# Side-chain swaps in a nanobody against a DUF3024 protein

The target was a DUF3024 domain-containing protein from the Terrabacteria group.

Target sequence: MAAVRDLDLARIRAYCAQRLPAQHRGEARVEATVRGRSVTIFDCRPPWQANLTEWSRVPVAQLRFDLVEERWTLYWADRNSRWHLYDDIEPGTVTELLAEIDRDPINIFWG

Starting nanobody, numbered sequentially along its chain: QVQLQESGGGLVQAGGSLRLTCALSERIDNLREVGWFRQPPGKEREFVASLLPFNGITHYTDSVKGRFTISRDNAENTLYLQMNSLKTEDTAVYYCAARRSRLKTPGEPDDYWGQGTQVTVSS

The two are predicted to dock like this:
């Protein structure tokens, strides 16, 4: 069974790249990590301690591809790092789910 | 804006203990990162400790590891720094700091600071 399709991943990564204007890339980044058929979007910040190099990564959203239905589902992270189904939108395309994440109508992704 | 107010500073003998308190105007669970910095006399502000509310992970500068503990009380919306086995080198103004979770617009500050509280450790 194939991993995440290249076009879908490219769309997710394009959204992450466009989320922050280029002038803020030293202060924060939005990144996507693929694991199996899941893609997780992270809010990444540089360490407060200057001699450290590892940025912190806080999950914002997770998109999961269902092989049977051939649709993406959207999940949100609670304060205990647990994923919950975002049921305000039906499973669908990457493009539809990214628009919902960006619109953030209930302020749970970007706040 | 996040408002932060420190308290609990003072004069203490070397080997002693103090607990610093920071009252925050926002829920700690809504913040990206909270922490403590300090500015020793004649020196630049330096990192002491931080806590990620998301998963509870903490970081400490090497000179305070094993002696200082960062913690929080979500019900009181308060951040703490427990400082044990204090040394004269710990003398500084201590600042509470917060970093917001939102990545909204260019030019908005991500980091917020309190006014500071003086800690003086006598030999």
């Amino acid at each position: 069974m194939a991993a995440v399709r290249d076009l879908d991943l490219a769309r997710i990564r394009a959204y992450c790249a466009q989320r922050l204007p280029a002038q803020h890339r030293g202060e924060a980044r939005v990144e996507a990590t693929v694991r199996g058929r899941s893609v997780t979007i992270f809010d990444c910040r540089p360490p407060w301690q200057a001699n450290l190099t590892e940025w912190s990564r806080v999950p914002v959203a997770q998109l999961r591809f269902d092989l049977v239905e051939e649709r993406w589902t959207l999940y949100w992270a609670d304060r205990n790092s647990r994923w919950h189904l975002y049921d305000d939108i039906e499973p669908g395309t990457v493009t539809e789910l990214l628009a919902e994440i960006d619109r953030d109508p209930i302020n749970i992704f970007w706040g | 804006q996040v408002q932060l107010q420190e308290s609990g500073g003072g004069l203490v003998q070397a080997g002693g203990s103090l607990r610093l308190t920071c009252a925050l105007s926002e829920r700690i669970d809504n913040l990206r990162e909270v922490g403590w910095f300090r500015q020793p006399p004649g020196k630049e502000r330096e990192f002491v400790a931080s806590l990620l509310p998301f998963n509870g992970i903490t970081h400490y500068t090497d000179s305070v590891k094993g002696r200082f503990t960062i913690s929080r009380d979500n019900a009181e919306n308060t951040l703490y720094l427990q400082m044990n086995s204090l040394k004269t080198e710990d003398t500084a103004v201590y600042y509470c700091a917060a970093r917001r979770s939102r990545l909204k617009t260019p030019g908005e500050p991500d980091d917020y600071w309190g006014q500071g509280t003086q800690v003086t450790v006598s030999s």

All structures and outcomes here were computed, and none was measured in an experiment.

## Round 1: S101G

S101G left predicted affinity essentially unchanged. The binder's S101, in CDR3, had only grazed target D43 and R45, and glycine kept just the faint touch on D43. The serine side chain appeared to contribute little, so there was little to lose by removing it. The starting design remained the baseline.

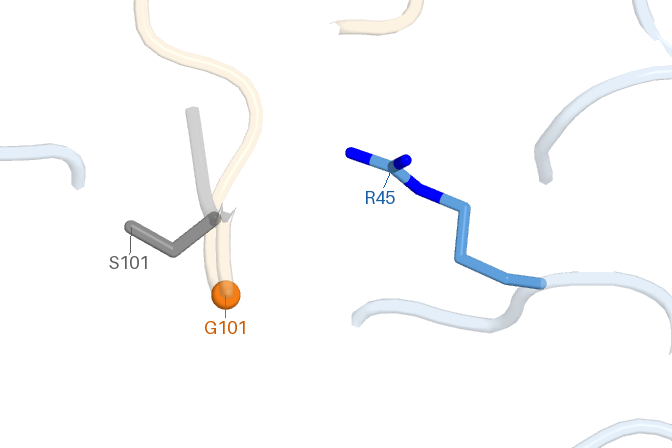
S101G near target R45, with the old side chain in gray, the new one in orange and target residues in blue. Dashes in these pictures mark polar contacts in a single prediction; the text follows the consensus of the predictions, so the two can differ.

## Round 2: S101F+K104R

With S101F+K104R, both in CDR3, predicted affinity rose. Where serine had made only glancing contact, F101 packed against target V58 and R79. An aromatic ring can cover both a valine and the hydrocarbon stem of an arginine, which may have suited this surface. The binder's K104 had hydrogen-bonded to the backbone of target G111, whereas R104 used its own backbone to bond with target R19.

The pose also shifted. Binder R102 gained contacts with target P59 and V60, while binder D29 left target R79 and binder F54 left target V58. Neither swap could be credited alone, and both entered the baseline.

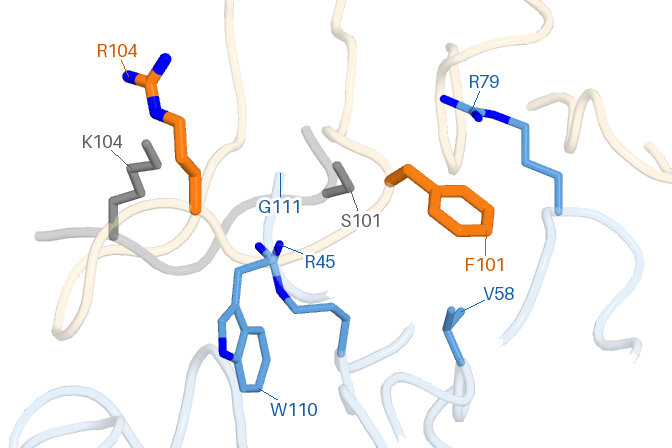
S101F+K104R, with target R45, V58, R79, W110 and G111.

## Round 3: R102K

R102K, in CDR3, was expected to help binding. The arginine had hydrogen-bonded to the backbone of target P59, A77, I108 and F109 and rested on V60. Lysine kept the bond to F109 and packed against V58, V60, F109 and W110. Its slim, flexible chain probably fitted among these hydrophobic residues better than arginine's broad head, while still offering a charged tip to the backbone.

Elsewhere, binder H59 gained packing on target L52 and binder P109 on target H24, although binder L103 came away from target D43 and R45. K102 was carried forward.

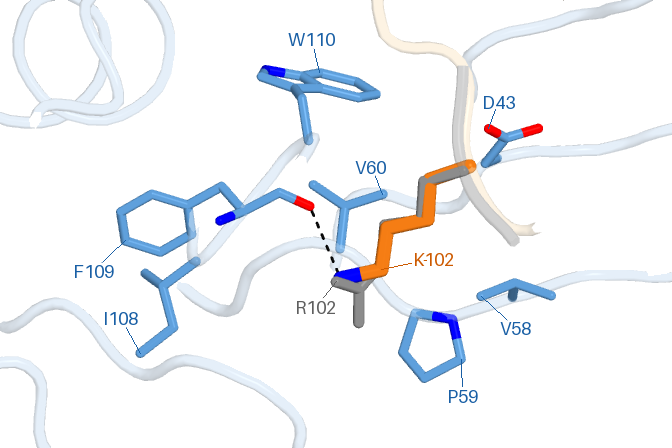
R102K, with target D43, V58, P59, V60, I108, F109 and W110.

## Round 4: G107S

Predicted affinity fell with G107S. The backbone of this CDR3 glycine had hydrogen-bonded to the backbone of target R19 and to target H24, but serine made no lasting contact. Its neighbors suffered too: binder L103 and P106 lost their hold on target R19, and binder P109 left target H24. New packing on target P21 and R45 did not compensate.

Glycine permits backbone angles and close approaches that other residues resist, and the loop may have relied on that freedom. The baseline kept G107.

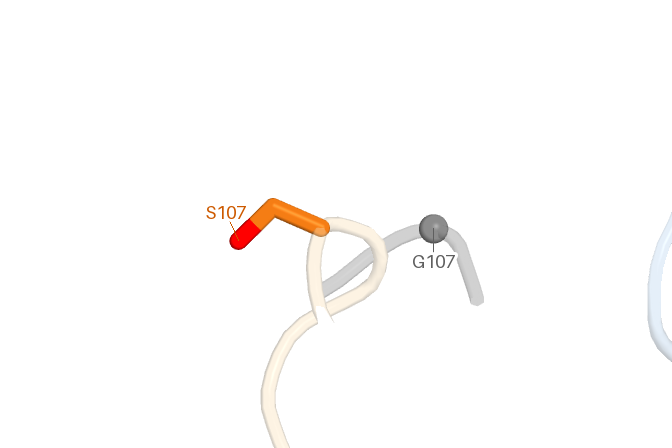
G107S, with the old binder laid onto the new pose and no target residue close enough to be drawn.

## Round 5: R100K

R100K was expected to hurt binding. In CDR3, the arginine had lightly touched target R45, W110 and G111, and lysine had no persistent contact with any of them. Binder D110 gained a salt bridge to target R45. Such faint losses, set against an apparent gain, did not explain the decline. The swap was set aside.

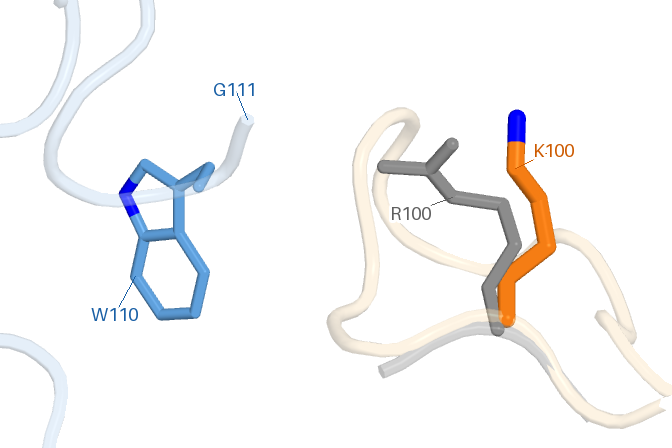
R100K, with target W110 and G111.

## Round 6: L31N+V34L+I57R

L31N+V34L+I57R raised predicted affinity. The clearest new contact was in CDR2, where I57 had made no stable contact and the binder's R57 formed a salt bridge with target E54. A long, positive side chain was a natural partner for that acidic loop residue. The CDR1 changes were subtler: N31 brushed target V58, which L31 had not, and L34 grazed target W48 as valine had.

The pose moved, bringing binder N30 against target R79 and breaking the salt bridge between binder R32 and target D43. The gain could not be assigned to any single swap, and all three joined the baseline.

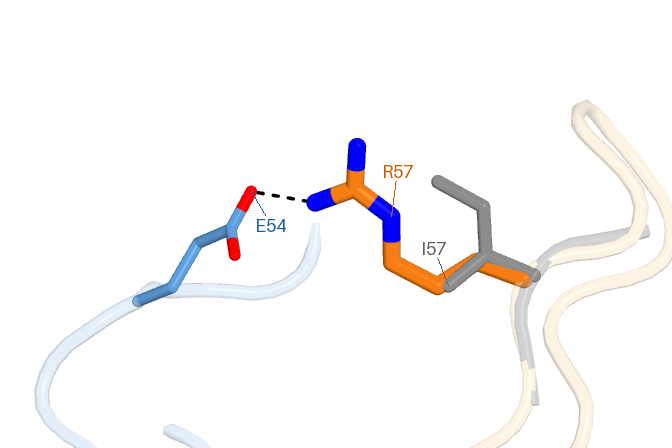
I57R with target E54, the old binder laid onto the new pose.

## Round 7: R104Y

Predicted affinity fell sharply with R104Y. The binder's R104 had formed a salt bridge with target D104 and hydrogen-bonded to the backbone of target D102. Its own backbone had bonded to target R19, despite their like charges. Tyrosine gave up these contacts and lay against a different patch, packing on target P21, H24 and R45 and hydrogen-bonding to R45.

Binder K102 also lost its backbone pairing with target G111, and binder P106 came off target R19. The bulky ring seemed to have gained its own contacts at the expense of the surrounding loop. R104 stayed.

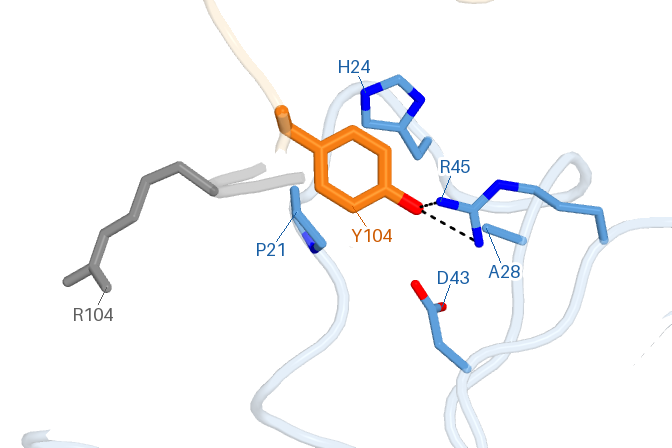
R104Y with target P21, H24, A28, D43 and R45, the old binder laid onto the new pose.

## Round 8: R27I+R100Y

R27I+R100Y was expected to hurt binding badly. In CDR1, isoleucine removed a positive charge from beside target R79 but made no contact of its own. In CDR3, R100 had by now formed a hydrogen bond from its backbone to target R45, which Y100 merely skimmed.

Binder K102 lost its packing on target V58 and F109 and its backbone pairing with G111. A disturbed CDR3 may have outweighed any relief of charge repulsion, though the two swaps could not be separated. Neither was kept.

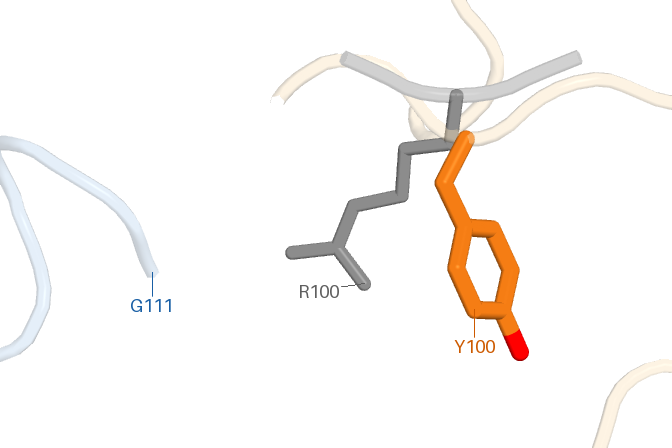
R100Y, with target G111.

## Round 9: F54V+R100K

Predicted affinity rose with F54V+R100K. In CDR2, F54 had packed on target P59 and S81, with a backbone hydrogen bond to S81. The smaller valine kept only the P59 contact. K100 preserved the backbone bond to target R45. Meanwhile, binder N30 in CDR1 paired backbone to backbone with target R79 and packed on N80.

Removing the ring may have let CDR1 settle against this target loop. R100K alone had been unfavorable in round 5, which made F54V the more tempting explanation, but the baseline had changed since then. Both swaps were carried forward.

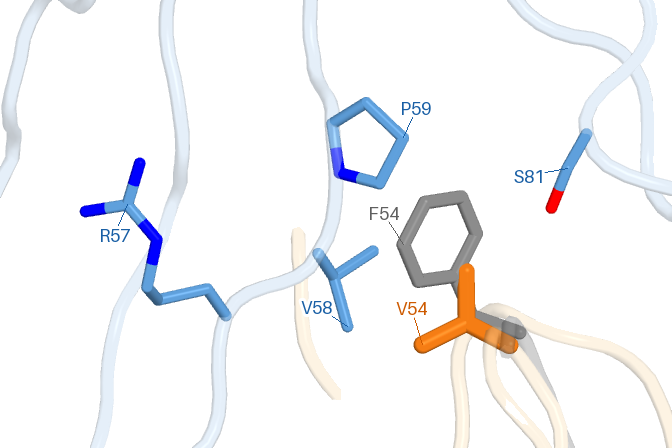
F54V, with target R57, V58, P59 and S81.

## Round 10: L34N

L34N caused a steep fall in predicted affinity. Leucine and asparagine at this CDR1 position both only grazed target W48, so direct contact did not account for it. The pose shifted: binder E33 lost its hydrogen bond to target S56, and binder N30 lost its bond to S81 and its packing on N80. New hydrogen bonds from binder N30, N31 and R32 did not make up the difference.

Position 34 usually points into a nanobody's core. Valine and leucine would both suit that setting, whereas a polar amide may have unsettled the base of the loop. The baseline retained L34.

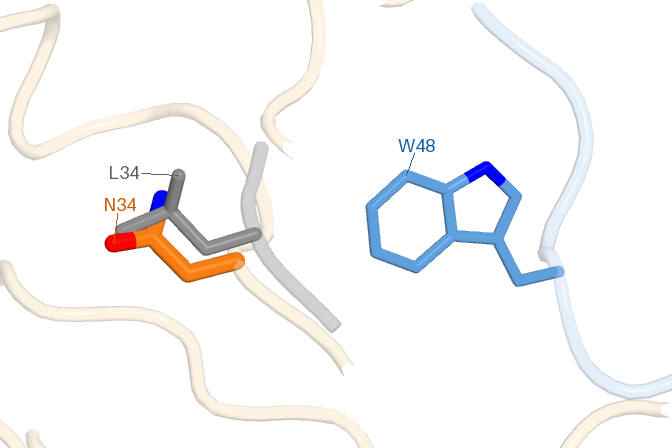
L34N, with target W48.

## Round 11: N31P+G107P

N31P+G107P lowered predicted affinity greatly. In CDR1, P31 lost the light touch that asparagine had on target V58. In CDR3, P107 packed on target H24 in place of glycine's backbone hydrogen bond. The binder shifted, restoring the salt bridge from its R32 to target D43 but pulling its D29 and N30 away from target R79 and N80.

Proline restricts the backbone and has no amide hydrogen to donate, so either loop could have been distorted. The result agreed with the preference for glycine in round 4 without isolating it. Both swaps were dropped.

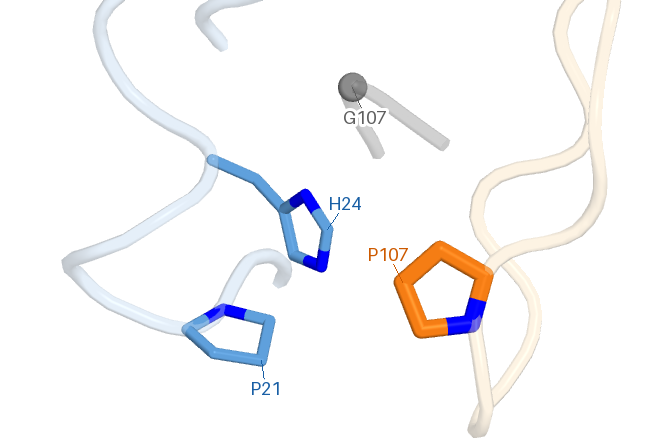
G107P with target P21 and H24, the old binder laid onto the new pose.

## Round 12: P109L

P109L was expected to help binding. This CDR3 proline had no consistent target contact in the baseline, whereas leucine packed on target H24, E27, A28 and R45. Its longer hydrophobic side chain could plausibly reach the alanine and the nonpolar parts of the other residues, and removing proline may also have relaxed the loop.

Binder L103 gained a backbone hydrogen bond to target R19, while binder K102, T105 and P106 lost contacts with target I108, P21 and V30, respectively. L109 became part of the baseline.

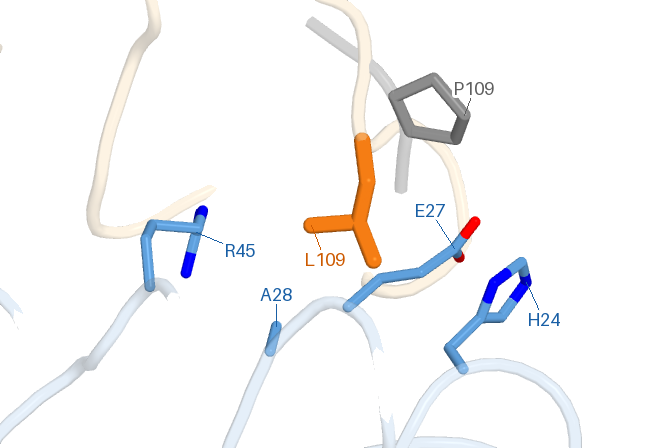
P109L, with target H24, E27, A28 and R45.

## Round 13: D111T

Predicted affinity rose with D111T. Near the end of CDR3, aspartate had packed on target W48 and hydrogen-bonded to it, while threonine scarcely touched it. Packing by binder N30, V54 and K102 on target R79, P59 and F109, respectively, was lost as well.

The visible gain was a salt bridge from binder D110 to target R45. Removing the adjacent negative charge may have helped D110 take up that position, but the contacts explained the outcome only partly. T111 was kept.

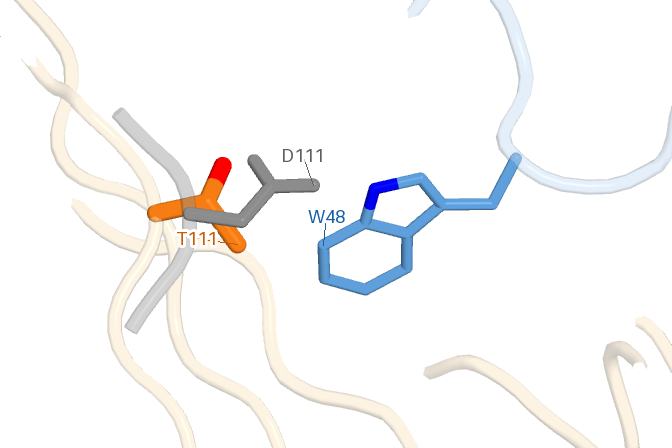
D111T, with target W48.

## Round 14: G35S

G35S was expected to hurt binding severely. The CDR1 glycine had been in slight contact with target W48, and with serine no reliable pose was obtained, so there were no new contacts to compare. Binder E33, F37, F47, S50, A97 and R99 surrounded that tryptophan in the baseline, and even a small side chain at 35 may have crowded the pocket. G35 was retained.

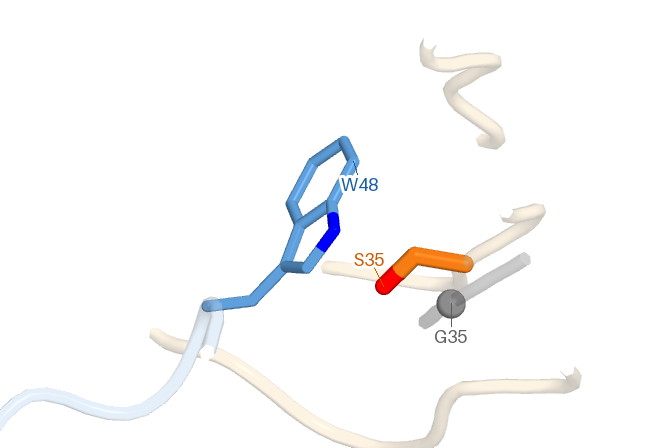
G35S, with target W48.

## Round 15: R57S+R104Q

Predicted affinity held roughly steady with R57S+R104Q. In CDR2, serine lost the packing and salt bridge that arginine had made with target E54. In CDR3, glutamine kept the backbone bond to target R19 but gave up arginine's salt bridge to target D104, its hydrogen bonds to D104 and N107, and its packing on W110.

These salt bridges were apparently dispensable, perhaps because exposed charges are already well satisfied by water, although offsetting effects could not be excluded. The baseline did not change.

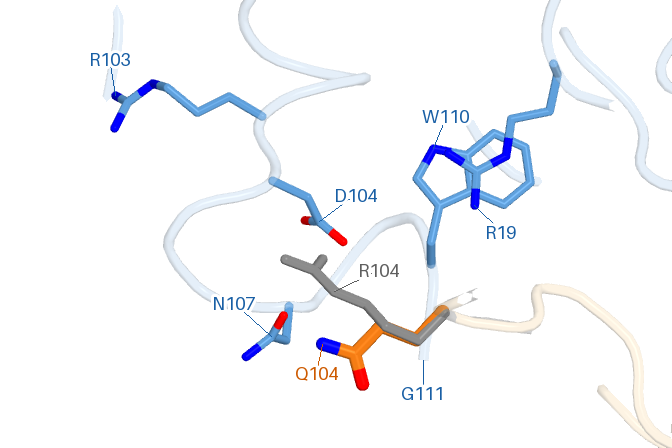
R104Q, with target R19, R103, D104, N107, W110 and G111.

## Round 16: F101Y+R104Y

F101Y+R104Y, both in CDR3, brought a large drop in predicted affinity. Y101 packed on target D43, C44, R45, S56 and V58, just as phenylalanine had. Y104 kept only the packing on target W110, losing the bonds to R19, D104 and N107. Binder K102 lost its contacts with target W110 and G111, and binder P106 left target R19.

R104Y alone had caused a similar drop in round 7, making it the likelier cause. Since glutamine had been tolerated, the ring's shape probably mattered more than the missing charge. Neither swap was adopted.

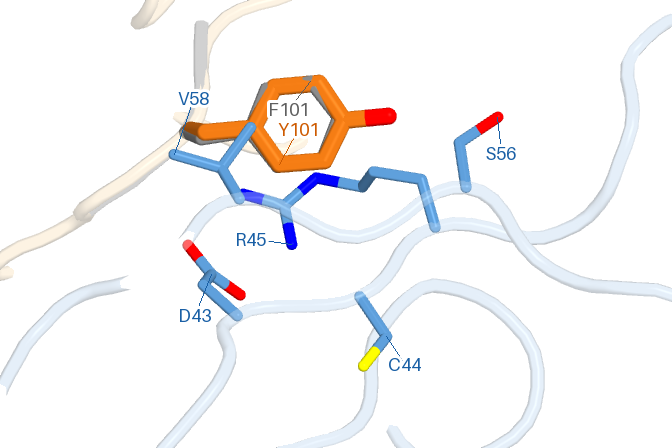
F101Y, with target D43, C44, R45, S56 and V58.

## The final design

The best design was the baseline from round 13, carrying L31N+V34L+F54V+I57R+R100K+S101F+R102K+K104R+P109L+D111T. Its predicted affinity was far above that of the start, and its interface was modelled with confidence.

Final sequence: QVQLQESGGGLVQAGGSLRLTCALSERIDNNRELGWFRQPPGKEREFVASLLPVNGRTHYTDSVKGRFTISRDNAENTLYLQMNSLKTEDTAVYYCAARKFKLRTPGELDTYWGQGTQVTVSS

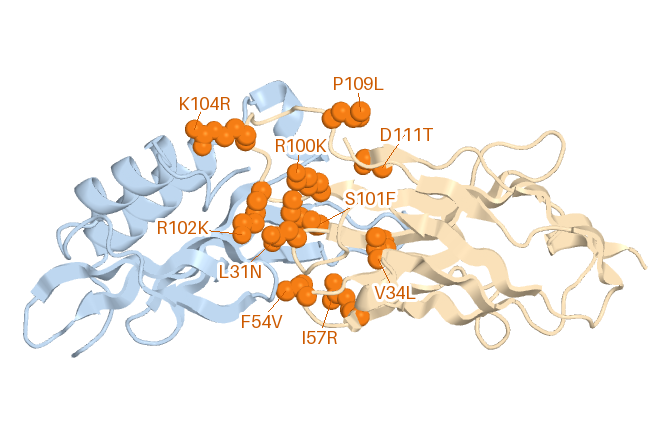
The final complex, with the target in pale blue, the binder in pale orange and side chains that differ from the start as orange spheres.

## What this target wanted from a binder

The predictions favored a pocket for target W48, lined by binder E33, F37, F47, S50, A97 and R99, with glycine left at 35 and a hydrophobic residue at 34. These lining residues were never swapped, so the case for them rested on their contacts.

CDR3 carried much of the remaining interface. The favored designs had an aromatic ring at 101 over target D43 to R45, S56 and V58, and lysine at 102 among target V58, V60 and W110. A long, flexible polar residue at 104 went with a backbone bond to target R19, and glycine was preferred at 107. Leucine at 109 was favored over proline, though its packing was not evident in the final interface. Threonine was favored at 111, beside the salt bridge from binder D110 to target R45.

At the edge, binder D29 and N30 held target R79 to S81, in designs with a smaller hydrophobic residue at 54. The salt bridges from binder positions 57 and 104 appeared optional.

The predictions argued against tyrosine at 104, asparagine at 34 and serine at 35 or 107. Less certainly, because they came with other swaps, they disfavored proline at 31 or 107, isoleucine at 27 and tyrosine at 100. New side-chain contacts were not expected to pay off when they cost the neighboring loop its backbone bonds to the target.